The target is a YCII-related domain-containing protein.

Target sequence: MEYMILIYADEARYEAMEEGQMASLMAEFAGYTQALEAAGVLRGGGELAPVGSATSVRVRNGKPVVTDGPFAETKEQLGGYYLLACANLDEALVWAGRCPVASLGTIEVRPVTA

Starting nanobody binder, numbered sequentially along the chain: EVQLVESGGGLVQPGGSLRLSCAASGSIPTNVDKAWYRQAPGKGRELVAGIGRFWFINYADSVKGRFTISRDNAKNTLYLQMNSLRPEDTAVYYCAFKEYIKGSPESIDYWGQGTLVTVSS

All structures here are computed, and each substitution's effect on binding is inferred from those predictions rather than measured.

## Mutant 1

Is predicted binding gained or reduced with G52A in the nanobody?

Result: Neither; it is about the same. In CDR2, Gly52 only grazes the target's Glu47, whereas alanine's methyl group packs against it. The binder's Arg53 loses a backbone hydrogen bond to Glu47, while its Gly103 gains one to the target's Gly52. The starting design remains the parent sequence, the best so far.

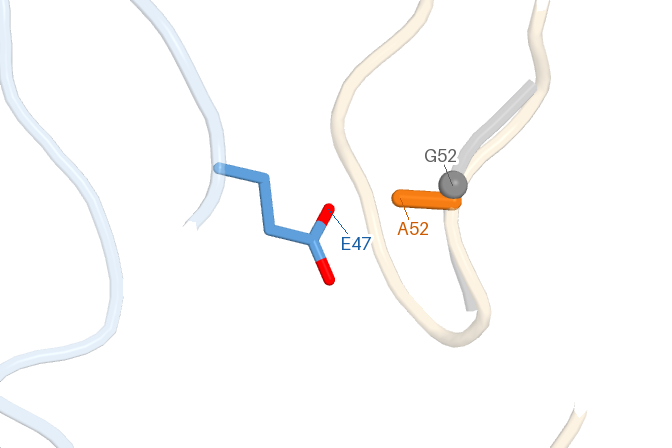
G52A beside the target's Glu47, with the old side chain gray, the new one orange and target residues blue. Here and below, any dashes link polar atoms that lie close in one sampled model; the text counts only contacts that most of the models share.

## Mutant 2

Assess whether F54Y with Y100L damages predicted binding.

Result: It does; predicted binding suffers. In the parent sequence, Phe54 in CDR2 packs against the target's Glu11, Tyr14, Glu15, Met22 and Glu47, while Tyr100 in CDR3 rests on its Ala49 and Pro50. The mutant cannot be placed reliably, and neither substitution can be singled out. Both are dropped.

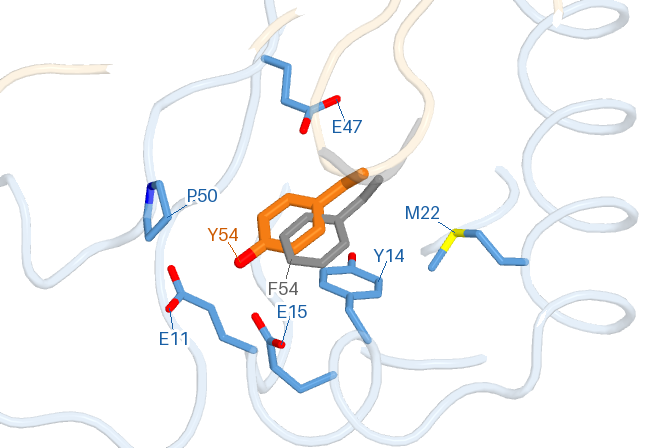
F54Y with the target's Tyr14, Glu15, Met22 and Glu47.

## Mutant 3

True or false: relative to the parent sequence, G103D is predicted to favor binding.

Result: True. Position 103 in CDR3 only brushes the target's Gly52 before and after, so contacts do not explain the gain. Aspartate is less flexible than glycine and might steady the loop. G103D joins the parent sequence.

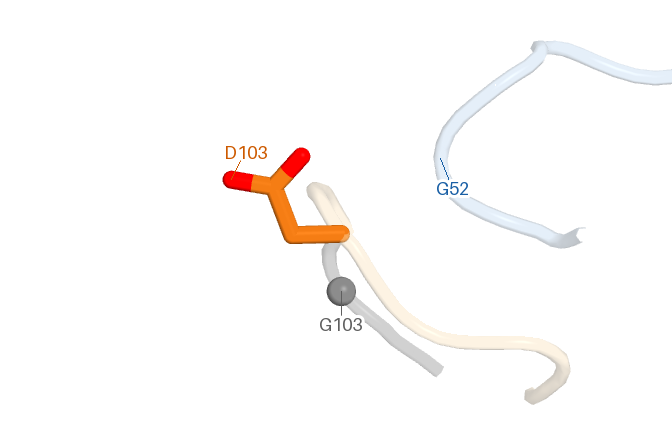
G103D near the target's Gly52.

## Mutant 4

Does R53Y with F54S weaken the modelled interaction?

Result: Yes, greatly. Arg53 in CDR2 forms salt bridges with the target's Glu11 and Glu15, and Phe54 packs against its Tyr14, Met22 and Glu47. No dependable binding arrangement emerges for the mutant. Removing a positive charge and a large ring together probably costs too much on this acidic, partly hydrophobic surface. Neither substitution is kept.

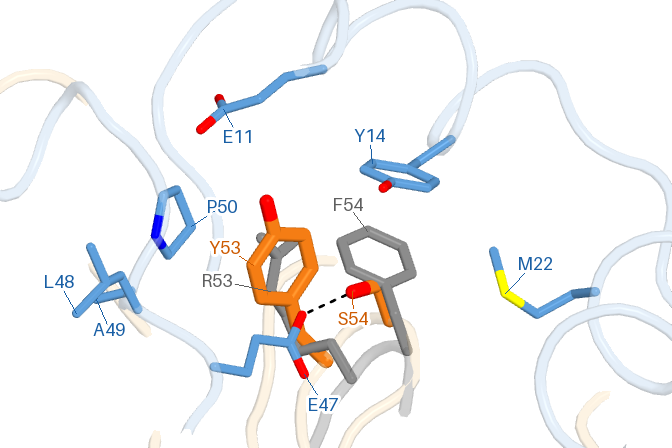
R53Y and F54S with the target's Glu11, Tyr14, Met22, Glu47 and Pro50.

## Mutant 5

Assume F56A is introduced. Is binding predicted to drop?

Result: Yes, it is predicted to drop. Phe56 in CDR2 lies across Gly45, Gly46 and Glu47 on a target strand. Glycines have no side chains and leave a flat surface suited to a ring. Alanine presumably cannot cover it, and the mutant's placement is uncertain. Phe56 stays.

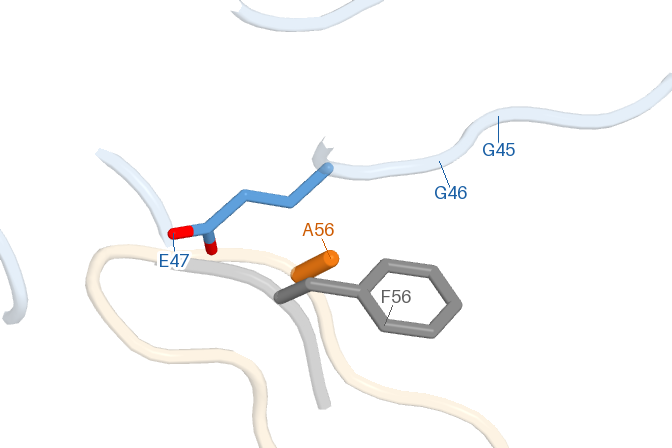
F56A over the target's Gly45, Gly46 and Glu47.

## Mutant 6

Compared with the parent sequence, does the G52A, F54Y and F56W version have improved predicted binding?

Result: Yes, predicted binding improves. Ala52 packs against the target's Glu47. Tyr54 keeps phenylalanine's packing and adds a hydrogen bond to the target's Glu15, while the larger Trp56 covers the same strand and also reaches its Tyr82. The binder's Asp33 no longer sits close to the like-charged Glu47, although Arg53 loses its Glu11 salt bridge and its backbone hydrogen bond to Glu47. All three substitutions are carried forward and share the credit.

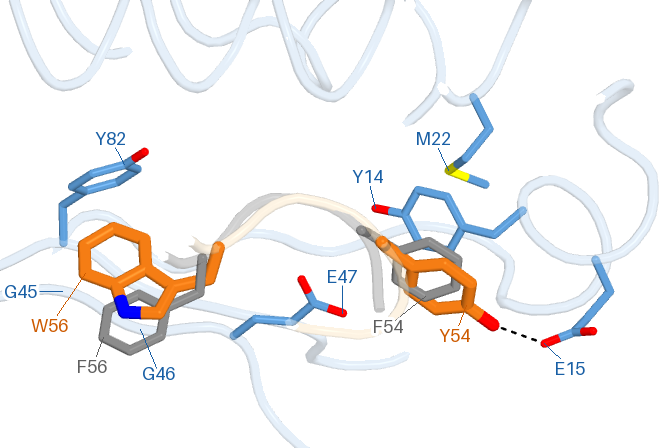
F54Y and F56W with the target's Tyr14, Glu15, Gly45, Gly46, Glu47 and Tyr82.

## Mutant 7

Is predicted binding gained or reduced with Y54R?

Result: Neither; it is essentially unchanged. Arginine gives up tyrosine's contacts with the target's Glu15 and Met22, but still packs against Tyr14 and Glu47 and keeps the backbone hydrogen bond to Glu47. A long side chain can apparently stand in for the ring, perhaps helped by its positive charge among glutamates. Tyr54 stays.

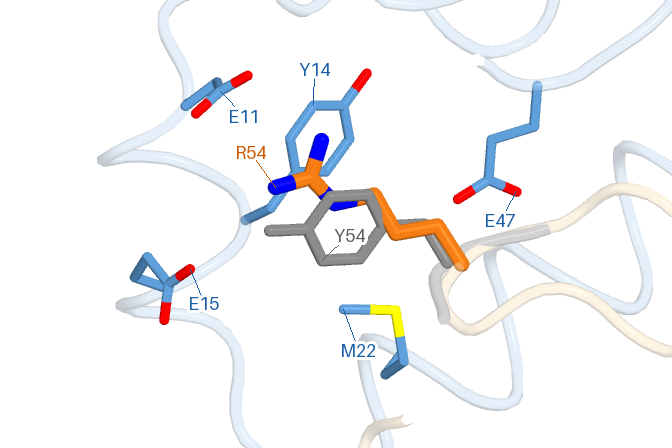
Y54R among the target's Glu11, Tyr14, Glu15, Met22 and Glu47.

## Mutant 8

Assess whether R53S damages predicted binding.

Result: It does; predicted binding declines. Arg53 pairs with the target's Glu15 and packs on its Pro50, whereas the short, neutral serine merely grazes Glu47. A new salt bridge from the binder's Lys64 to the target's Glu37 does not compensate. Position 53 seems to benefit from reach and positive charge, and Arg53 is retained.

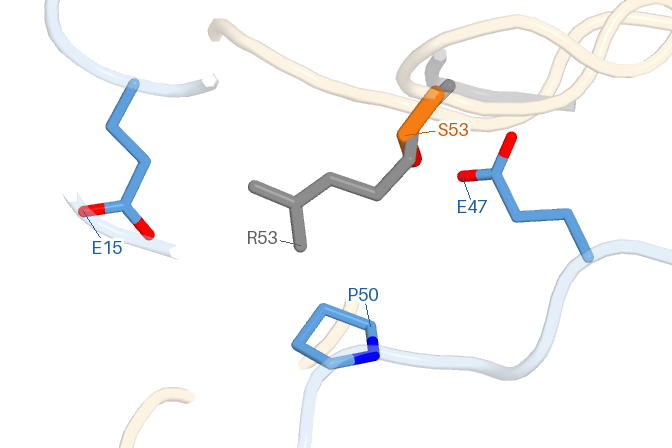
R53S with the target's Glu15, Glu47 and Pro50.

## Mutant 9

True or false: Y54P, D103F and P105S together are predicted to favor binding.

Result: False; they are predicted to disfavor it strongly, and the complex is not modelled with confidence. Asp103 and Pro105 in CDR3 make only glancing contacts in the parent sequence, whereas Tyr54 is central. Proline lacks both its aromatic ring and a backbone NH, making Y54P a plausible but unproven cause. All three are discarded.

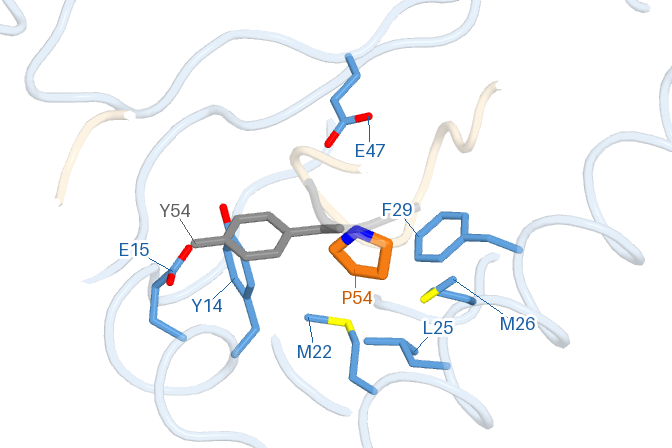
Y54P with the target's Tyr14, Glu15, Met22 and Glu47.

## Mutant 10

Does W56L weaken the modelled interaction?

Result: Yes, severely. Trp56 spans the target's Gly45, Gly46, Glu47 and Tyr82, while the leucine mutant has no reliable placement. Taken with F56A, this suggests that the patch needs a broad, flat ring and that hydrophobicity alone is insufficient. Trp56 stays.

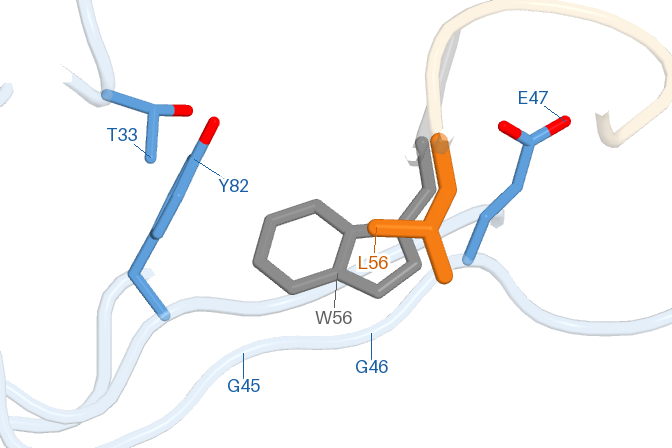
W56L over the target's Gly45, Gly46, Glu47 and Tyr82.

## Mutant 11

Assume I51L is introduced. Is binding predicted to drop?

Result: No, it is predicted to stay level. At this CDR2 position, both isomers pack against Met26 on a target helix. The binder's Trp55 trades some contacts and Arg53 loses its salt bridge to the target's Glu15, with little net effect. The parent sequence keeps Ile51.

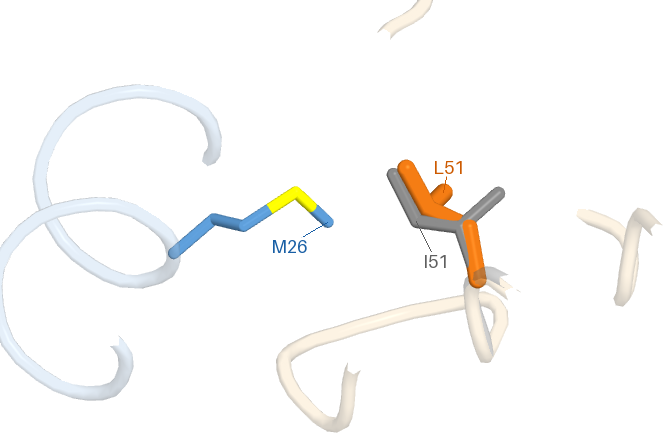
I51L against the target's Met26.

## Mutant 12

Compared with the parent sequence, does the N31S and Y54G version have improved predicted binding?

Result: No, predicted binding declines sharply. Asn31 in CDR1 only skims the target's Glu15, and serine makes no steady contact. Gly54 keeps the backbone hydrogen bond to the target's Glu47 but loses all of tyrosine's side-chain contacts, and the binder's Ile51 loses its packing on the target's Met26. The missing bulk at 54 is the likelier cause, though it is not tested alone. Neither substitution is kept.

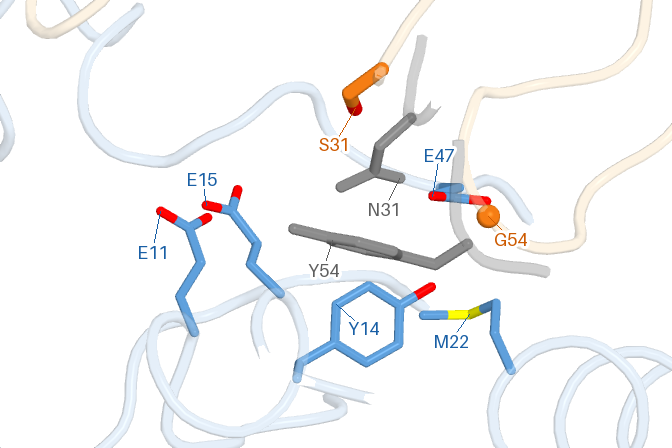
Y54G and N31S with the target's Tyr14, Glu15, Met22 and Glu47.

## Mutant 13

Is predicted binding gained or reduced with N31K?

Result: Gained. Where asparagine hardly reaches the target, lysine packs against its Glu15 and hydrogen-bonds to the backbone of Glu15 and Met17. The binder's Tyr54 also gains packing on Glu15. Lysine's length and positive charge probably suit the exposed carbonyls at the end of this target helix. N31K enters the parent sequence.

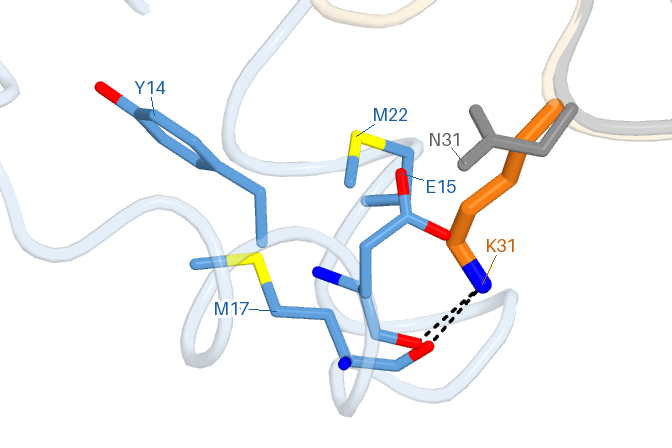
N31K with the target's Tyr14, Glu15, Met17 and Met22.

## Mutant 14

Assess whether A52Y damages predicted binding.

Result: It does; predicted binding suffers. Ala52 packs against the target's Glu47, but the much larger tyrosine only brushes Glu47 and Met26. The binder's Lys31, Tyr54 and Trp55 lose packing on the target's Glu15, Met22 and Tyr14, respectively, although Trp55 finds other contacts. The ring seems to displace the loop from the helices. Ala52 stays.

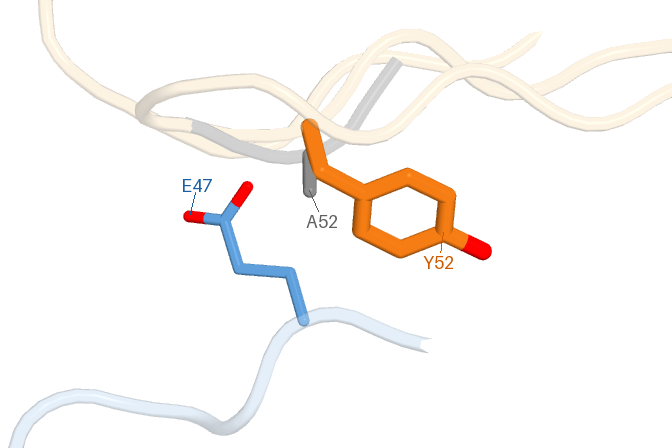
A52Y beside the target's Glu47.

## Mutant 15

True or false: I51V with Y100W is predicted to favor binding.

Result: False; it is predicted to disfavor binding. The shorter Val51 loses isoleucine's light contact with the target's Met26, while Trp100 packs on its Ala49, Pro50 and Ser53 just as tyrosine does. The binder's Tyr54 and Trp55 lose packing on the target's Glu15 and Tyr14. The two effects cannot be separated, and both substitutions are dropped.

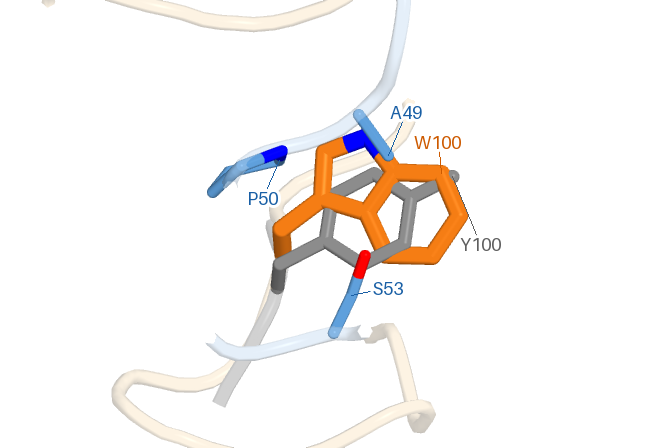
Y100W against the target's Ala49, Pro50 and Ser53.

## Mutant 16

Does Y100W with D103T weaken the modelled interaction?

Result: Yes, markedly. Both CDR3 positions keep their contacts, so these do not explain the drop. The losses appear in CDR2, where Tyr54, Trp55 and Ile57 stop packing on the target's Glu15, Tyr14 and Met26, respectively. Given the earlier gain from G103D, removing aspartate may contribute. The parent sequence is unchanged.

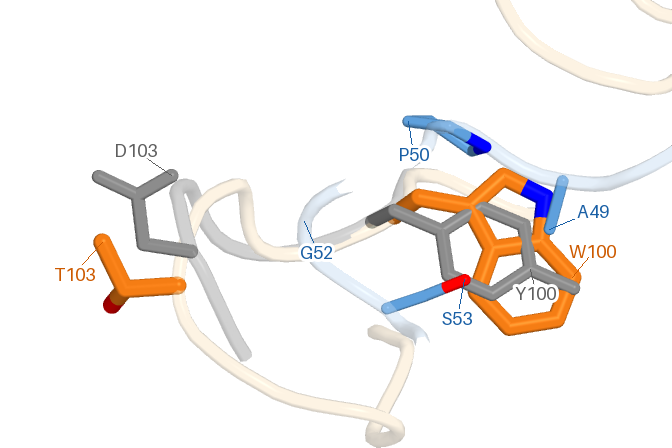
Y100W and D103T with the target's Ala49, Pro50, Gly52 and Ser53.

## Mutant 17

Assume W55F and S104D are introduced. Is binding predicted to drop?

Result: Yes, it is predicted to drop. Trp55 in CDR2 packs among the target's Ile7, Tyr14, Phe29, Glu47 and Gly79. Phenylalanine keeps Tyr14 and Phe29 and adds Met22 and Leu25, but loses its packing on the three strand residues. Asp104 in CDR3 preserves serine's backbone hydrogen bond to the target's Gly52. The smaller ring may fill the pocket less well, though the added charge could also matter. Neither is kept.

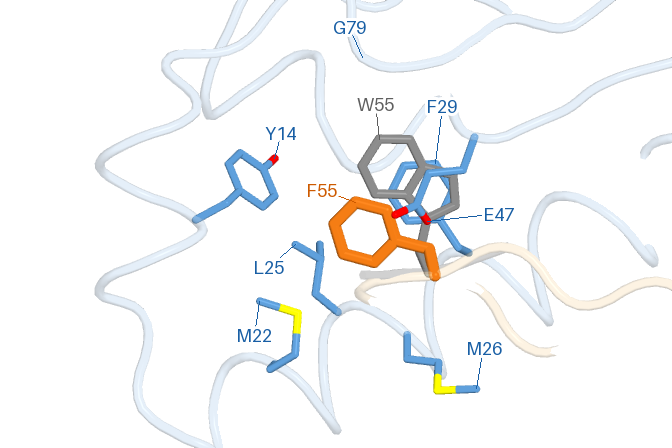
W55F among the target's Tyr14, Met22, Leu25, Phe29, Glu47 and Gly79.

## Mutant 18

Compared with the parent sequence, does the P29A and Y100W version have improved predicted binding?

Result: Yes, predicted binding improves. Position 29 in CDR1 makes no steady contact before or after, and Trp100 touches the same target residues as tyrosine, so contacts leave the gain unexplained. Removing proline might let CDR1 adjust, or the larger ring might fit better in this setting. Both substitutions are carried forward.

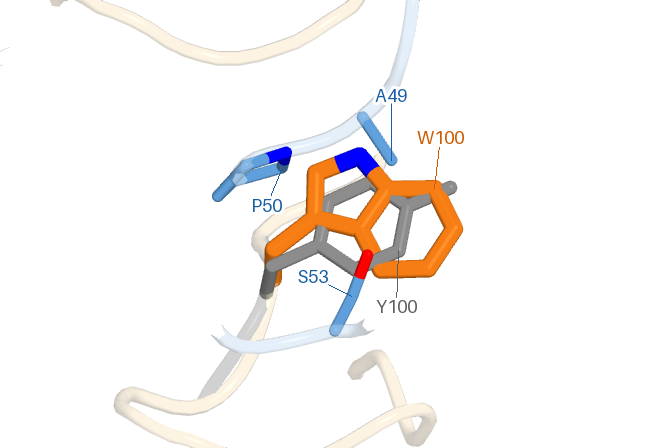
Y100W with the target's Ala49, Pro50 and Ser53.

## What the target wants

Mutant 18 is the best design overall, carrying P29A, N31K, G52A, F54Y, F56W, Y100W and G103D. Its interface is modelled with confidence, and it is predicted to bind far better than the starting design.

Final sequence: EVQLVESGGGLVQPGGSLRLSCAASGSIATKVDKAWYRQAPGKGRELVAGIARYWWINYADSVKGRFTISRDNAKNTLYLQMNSLRPEDTAVYYCAFKEWIKDSPESIDYWGQGTLVTVSS

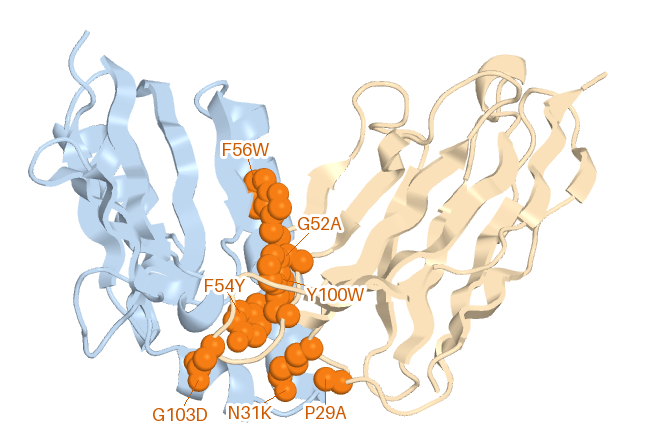
The final complex, with the target pale blue, the binder pale orange and side chains that differ from the start as orange spheres.

In the predictions, CDR2 carries the interface, with positions 54 to 56 making backbone hydrogen bonds to the target's Glu47. They favor a large side chain at 54, aromatic or arginine, and appear to favor tryptophan at 55 to span the pocket between helices and strands. Position 56 needs an aromatic ring over the target's glycines. Position 52 is best kept small, and 51 accepts isoleucine or leucine.

Around this core, the predictions favor long, positive side chains, Lys31 and Arg53, facing the acidic surface. In CDR3 they favor Asp103, and the better designs keep an aromatic residue at 100 against the target's Ala49 and Pro50, with tryptophan coming out ahead only alongside P29A. They argue against bulk at 52, serine at 53 and alanine or leucine at 56, and every mutant with serine, glycine or proline at 54 is predicted to bind far worse.